Student: The binder covers a patch of helices and an adjoining loop on 2-oxo-4-hydroxy-4-carboxy-5-ureidoimidazoline decarboxylase from Piscirickettsiaceae.

The target sequence is: MTLMELNQLSESQFVEACAPLLEHCEWVLPKLAAVRPFASLAVMQERLAQLIQAAPLEQQHEALCQHPKLGVGRAQPGFSQSEQKGAGLSQLTEPEMALFAELNERYESKMGFPFVVAVAGMTKETILEQMRSRSEATPEQEWPVALAELIKIAQLRVCKLVSDA

The starting minibinder, 78 residues long, is: HSPEVEAEIQMLEFKLFPTRNRMEMALKILKRRQAFLRENGGSEAQFQAVLRAYKRKLAELIADYRELQRELAAAQAQ

A model of the two together, with the target as the first chain:
Amino acid sequence: MTLMELNQLSESQFVEACAPLLEHCEWVLPKLAAVRPFASLAVMQERLAQLIQAAPLEQQHEALCQHPKLGVGRAQPGFSQSEQKGAGLSQLTEPEMALFAELNERYESKMGFPFVVAVAGMTKETILEQMRSRSEATPEQEWPVALAELIKIAQLRVCKLVSDA
Amino acid sequence: HSPEVEAEIQMLEFKLFPTRNRMEMALKILKRRQAFLRENGGSEAQFQAVLRAYKRKLAELIADYRELQRELAAAQAQ
């Protein structure tokens, strides 16, 4: 779908087309539709980031909590499955899956939201290093970091969903 | 609200919503560990040790959550 086509959709069509940008965070999509037209993908990405950053903290927290966890396997088809496959997470051994499950649980138990990282260009080893190092921060320090990663994921998905040309 | 009150509300919300999720996680982990013990022949002592640890953790989280709720309500009323 081109950006020109996206700018001309009805709100309901826009919300349906853009639903894959964030899992179960459909509250942002009507607001994103309302700030059309977008002059470029970069402008669309910036407006999406601004809406998420300006959202009530309960909505930000829900967005983090609804994001698919890394290394769980049996992921639903979609951007998260493709992103994790690209990082080598679709073919984890049983011990590797157990390690991801343990690190996800440790992080979420401490922080009160799941671990989120944009996995584009990462390996499973780099991802595990990030999980360990970020687990050392306080929840207050981690919230803006996790939210920035969630925004980055959504911004990367804009480029997969929409073309400038 | 004044900037000072808005900052307090934001700080309390940063703690409140994660604490709610940590309560949910503690309960899920307790249930999963008890199920594992049942499936793998865990002793009654092991079962009770897991139950005691997670009951204590959950009680602390519930108390924290309720205190944060009271503080948030007081700040919002200003």

How do they meet?

Tutor: The structures and outcomes here are all computed, with no measured affinities behind them. The binder lays its first helix across the patch. Its E13, F14, F17 and P18 cover the area around target L57, H61 and W143, while N21 and R22 meet the loop at target G112. Binder M25, I29 and R32 face target E105, and binder R20 pairs with target E58. Each mutant is built on and compared with the reference, the best design so far.

Student: What does F17H do?

Tutor: Predicted affinity falls sharply. F17 rests against target L57, E58 and H61, with a backbone hydrogen bond to H61, whereas the mutant has no reliable placement. Histidine is probably too small and polar to substitute for the phenyl ring.

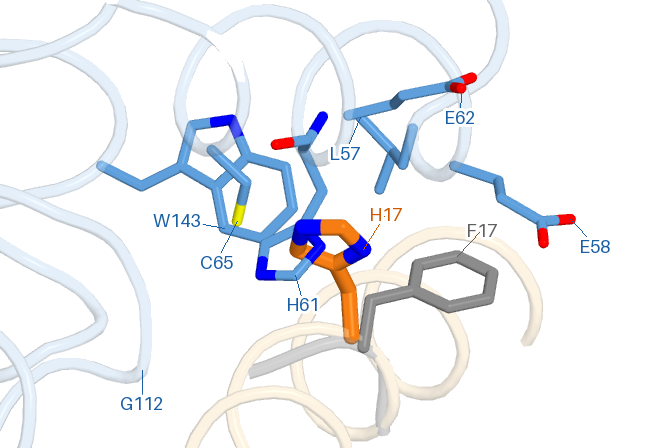
F17H is laid onto the earlier pose, with the old side chain gray, the new one orange, and target residues including L57, E58 and H61 blue. Here and below, any dashes link polar atoms that lie close in one sampled model; only those that persist from model to model count as bonds in the text.

Student: And E67K, in the second helix?

Tutor: Predicted affinity is about the same. Neither side chain keeps contact with the target, which may be why reversing the charge matters little. E67 stays.

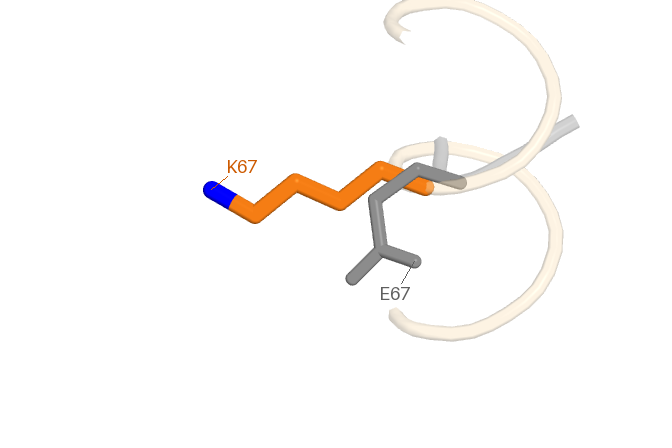
E67K is shown with no target residue close enough to draw.

Student: How does E13M fare?

Tutor: It underperforms badly in silico. E13 lies against target L57, and with methionine the docking becomes uncertain. Methionine would ordinarily suit a leucine neighbor, so that contact does not explain the loss.

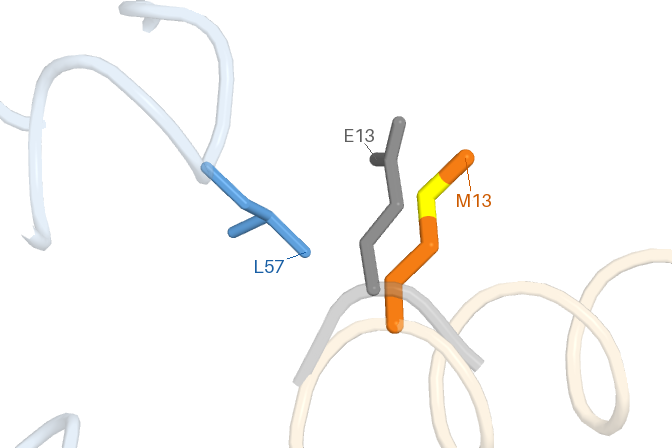
E13M appears beside target L57.

Student: What about R22S?

Tutor: It is predicted to weaken binding greatly. R22 hydrogen-bonds to the backbone of target S109 and leans on G112. Serine is presumably too short to reach, and no dependable complex emerges.

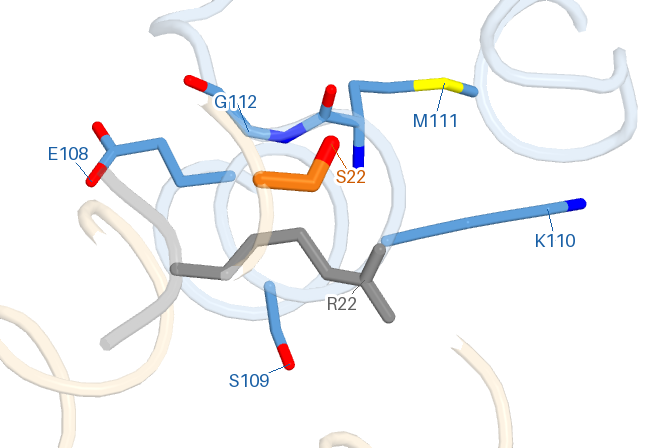
R22S faces target residues E108 through G112.

Student: What happens with M25R?

Tutor: The modelled interface deteriorates severely. M25 lies along target E105 and E108, but the mutant finds no convincing position. Although arginine seems a natural partner for glutamates, this spot may need nonpolar packing against their carbon stems.

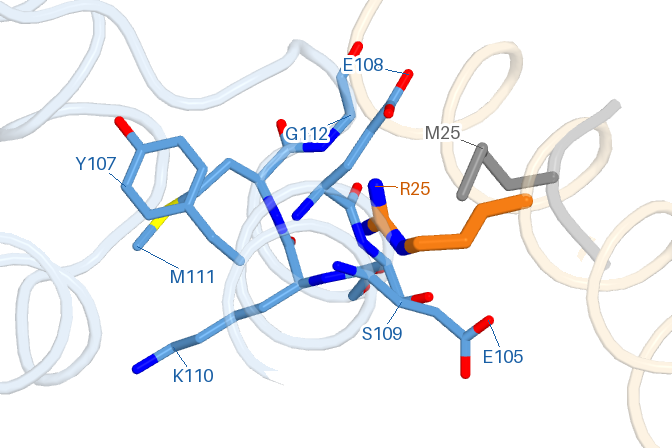
M25R is laid onto the earlier pose near target E105, E108 and G112.

Student: And M11S, in the first helix?

Tutor: It outperforms the starting design in silico and becomes the reference. Neither methionine nor serine touches the target consistently, so the contacts leave this gain unexplained.

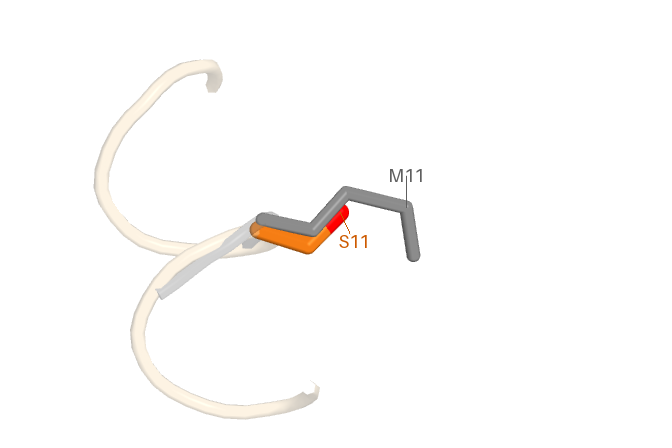
M11S is shown without any nearby target residue.

Student: With S11 carried forward, what does L30Y do?

Tutor: This mutant is expected to be a weaker binder, so L30 stays. Neither residue at this first-helix position engages the target. Binder F14 gains contact with target E140, which hardly accounts for a loss and shows that an added contact need not mean a better design.

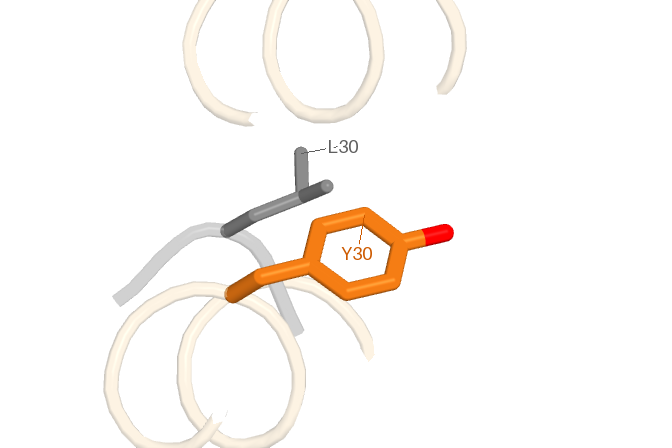
L30Y has no target residue within drawing distance.

Student: What about E13R together with R20P?

Tutor: Predicted affinity drops steeply. In the reference, E13 touches target L57 and R20 forms a salt bridge with target E58; the mutant cannot be placed reliably. Proline removes the bridging charge and may distort the helix, but its effect cannot be separated from that of E13R.

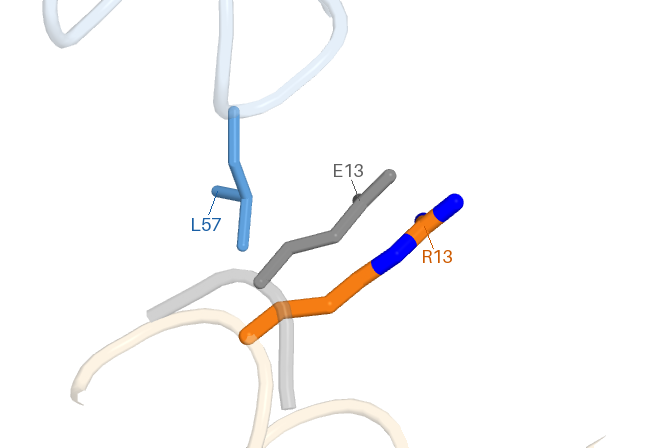
E13R is shown next to target L57.

Student: How about E6L?

Tutor: It performs much like the reference in silico and is not kept. Early in the first helix, neither glutamate nor leucine makes lasting contact with the target.

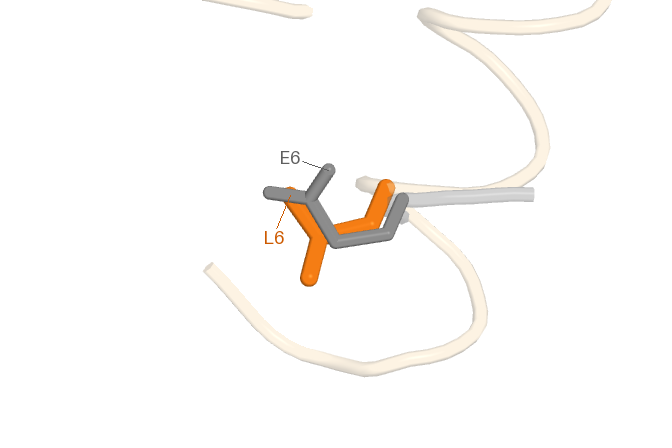
E6L appears with no target residue in range.

Student: And E71Q?

Tutor: The modelled interface is essentially unchanged, and E71 remains. This second-helix position stays off the target with or without its charge.

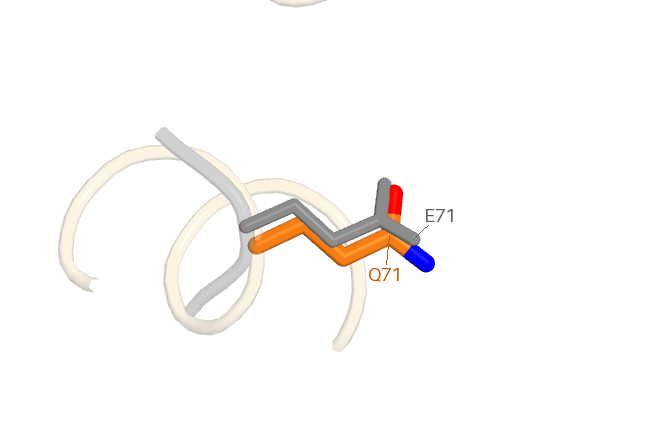
E71Q is drawn with no target residue nearby.

Student: What comes of combining E13K and F17L?

Tutor: The pair is predicted to weaken binding drastically. Both original residues touch target L57, and F17 also meets E58 and H61, while the mutant has no trustworthy binding position. Losing the broad ring, reversing the charge, or both could be responsible.

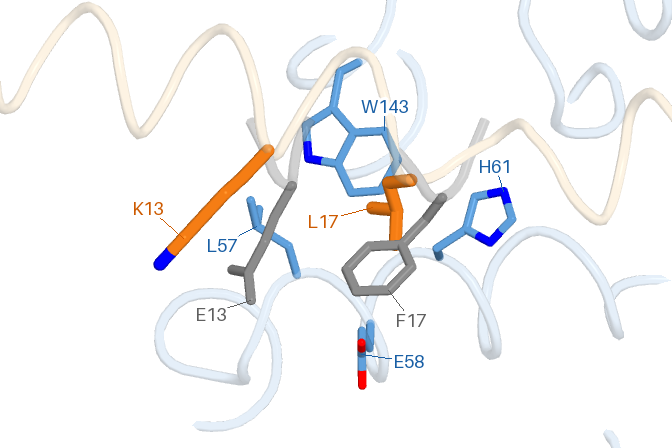
F17L and E13K are shown with target L57, E58, H61 and W143.

Student: And F14Y with F17M?

Tutor: That mutant underperforms by a wide margin in silico. F14 sits against target L57 and W143, whereas Y14 only grazes E140 and W143. M17 keeps target L57 but trades E58 and H61 for W143. The binder shifts: its M25 gains target G112 and F113, its E13 leaves L57, and its P18 leaves H61 and G112. The phenylalanines may help seat the helix, though neither replacement is isolated here.

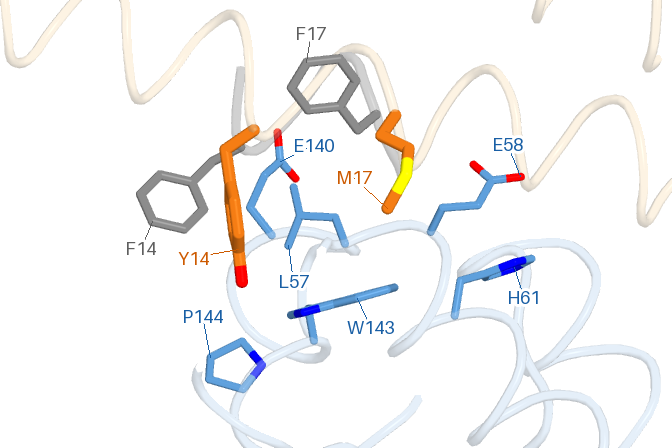
F17M and F14Y are shown near target L57, E140 and W143, with the old binder laid onto the new pose.

Student: What do E24K and K57R do together?

Tutor: Predicted affinity rises, and both join S11 in the reference. Position 24 in the first helix has no regular target partner before or after. In the second helix, R57 brushes target S109, where lysine had no stable contact. Binder R22 now also packs against target S109 and hydrogen-bonds to the backbone of K110 and M111. A better hold on that backbone may explain the gain, but neither replacement can be credited alone.

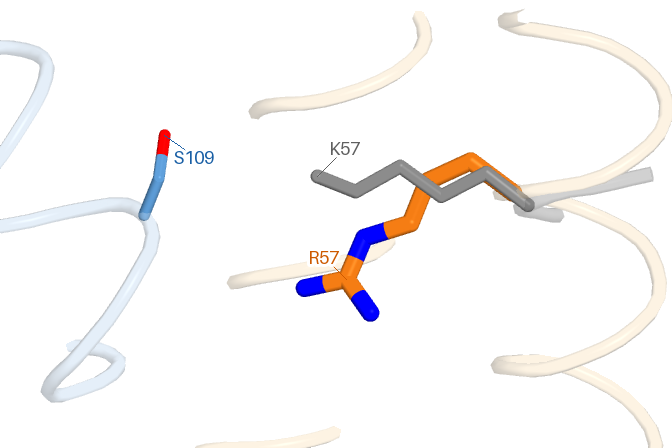
K57R appears beside target S109.

Student: What is the outcome for F17D?

Tutor: It is expected to be a far weaker binder. The packing of F17 against target L57, E58 and H61 gives way to uncertain docking. Aspartate offers little nonpolar surface and may be repelled by target E58.

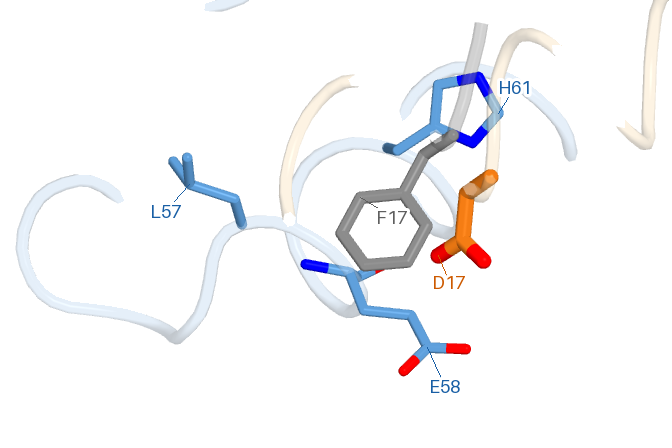
F17D is laid onto the earlier pose beside target L57, E58 and H61.

Student: And for F47K?

Tutor: Predicted affinity holds roughly level, and F47 stays. Neither residue at this second-helix position engages the target, which may explain why so large a chemical change is tolerated.

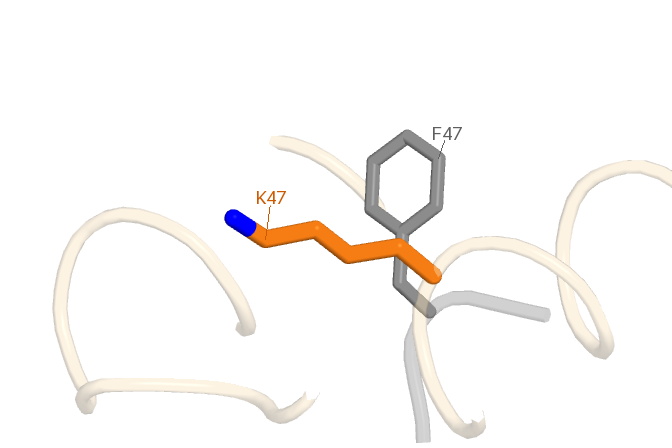
F47K is shown with no target residue close by.

Student: How does R22M compare?

Tutor: The modelled interface deteriorates. Methionine packs against target M111 and G112, but gives up arginine's hydrogen bonds to the backbone of S109, K110 and M111. Taken with R22S, this suggests that the position needs both reach and hydrogen-bond donors.

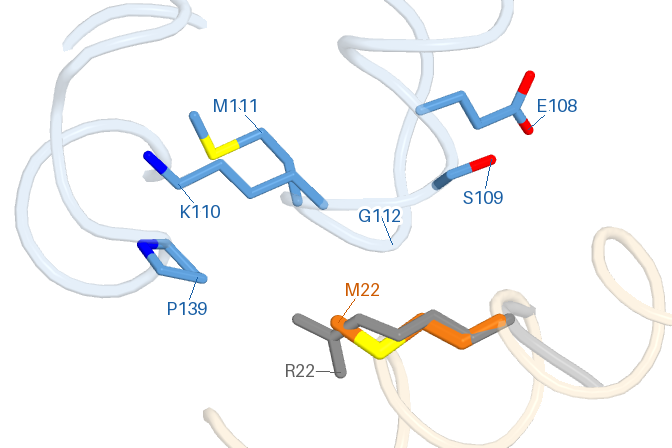
R22M is shown with target E108 through G112 and P139.

Student: What about P18L?

Tutor: It is predicted to strengthen binding greatly and becomes the reference. P18 touches target H61, G112 and W143; leucine keeps W143 and turns to P139 and E140 instead. Binder K15 gains target E140, binder F17 gains W143, and binder R22 packs against K110. Meanwhile, binder E13 leaves target L57, binder F17 leaves H61, and binder R20 loses its salt bridge to E58. Leucine probably fits this surface better, and it restores the backbone hydrogen-bond donor that proline denies a helix.

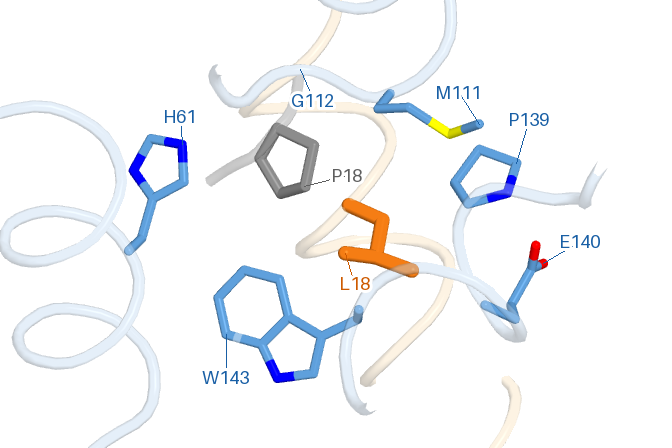
P18L is shown among target H61, G112, P139, E140 and W143.

Student: And N21P?

Tutor: Predicted affinity falls a long way. N21 rests on target H61 and G112, and proline retains only H61. Binder L18 also loses its packing against target E140, as does binder R22 against K110. Proline probably bends the helix and displaces its neighbors.

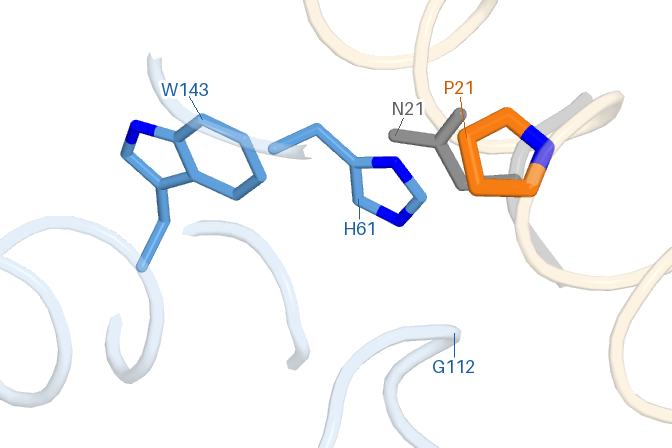
N21P appears with target H61, G112 and W143.

Student: Which design is best overall?

Tutor: The one carrying M11S, P18L, E24K and K57R. It far outperforms the start in silico, and its interface is predicted with confidence.

Its sequence is: HSPEVEAEIQSLEFKLFLTRNRMKMALKILKRRQAFLRENGGSEAQFQAVLRAYKRRLAELIADYRELQRELAAAQAQ

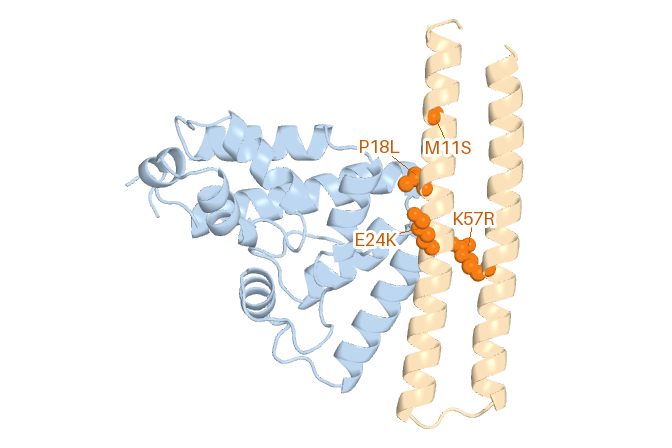
The final complex shows the target in pale blue and the binder in pale orange, with side chains that differ from the start as orange spheres.

Student: So what does this target want from a binder?

Tutor: The predictions favor a helix presenting large nonpolar side chains, F14, F17 and L18, to the surface formed by target L57, P139, E140 and W143. Beside them, binder N21 fits against target H61 and G112, and position 22 does best with arginine, which can hydrogen-bond to the backbone around target K110. Further along, binder M25 and I29 supply nonpolar packing between target E105 and F113. Binder R32 forms salt bridges with target E105 and E108, R33 pairs with E105, and R57 hydrogen-bonds to the backbone of target S109, although no mutant isolates these arginines.

The predictions disfavor proline within the contact helix, polar or charged residues at 17, serine or methionine at 22, and arginine at 25. Binder E13 and L30 also deserve caution, since every mutant altering them underperforms, even though neither contacts the target in the final model. The replacements at 6, 47, 67 and 71, off the interface, make little predicted difference.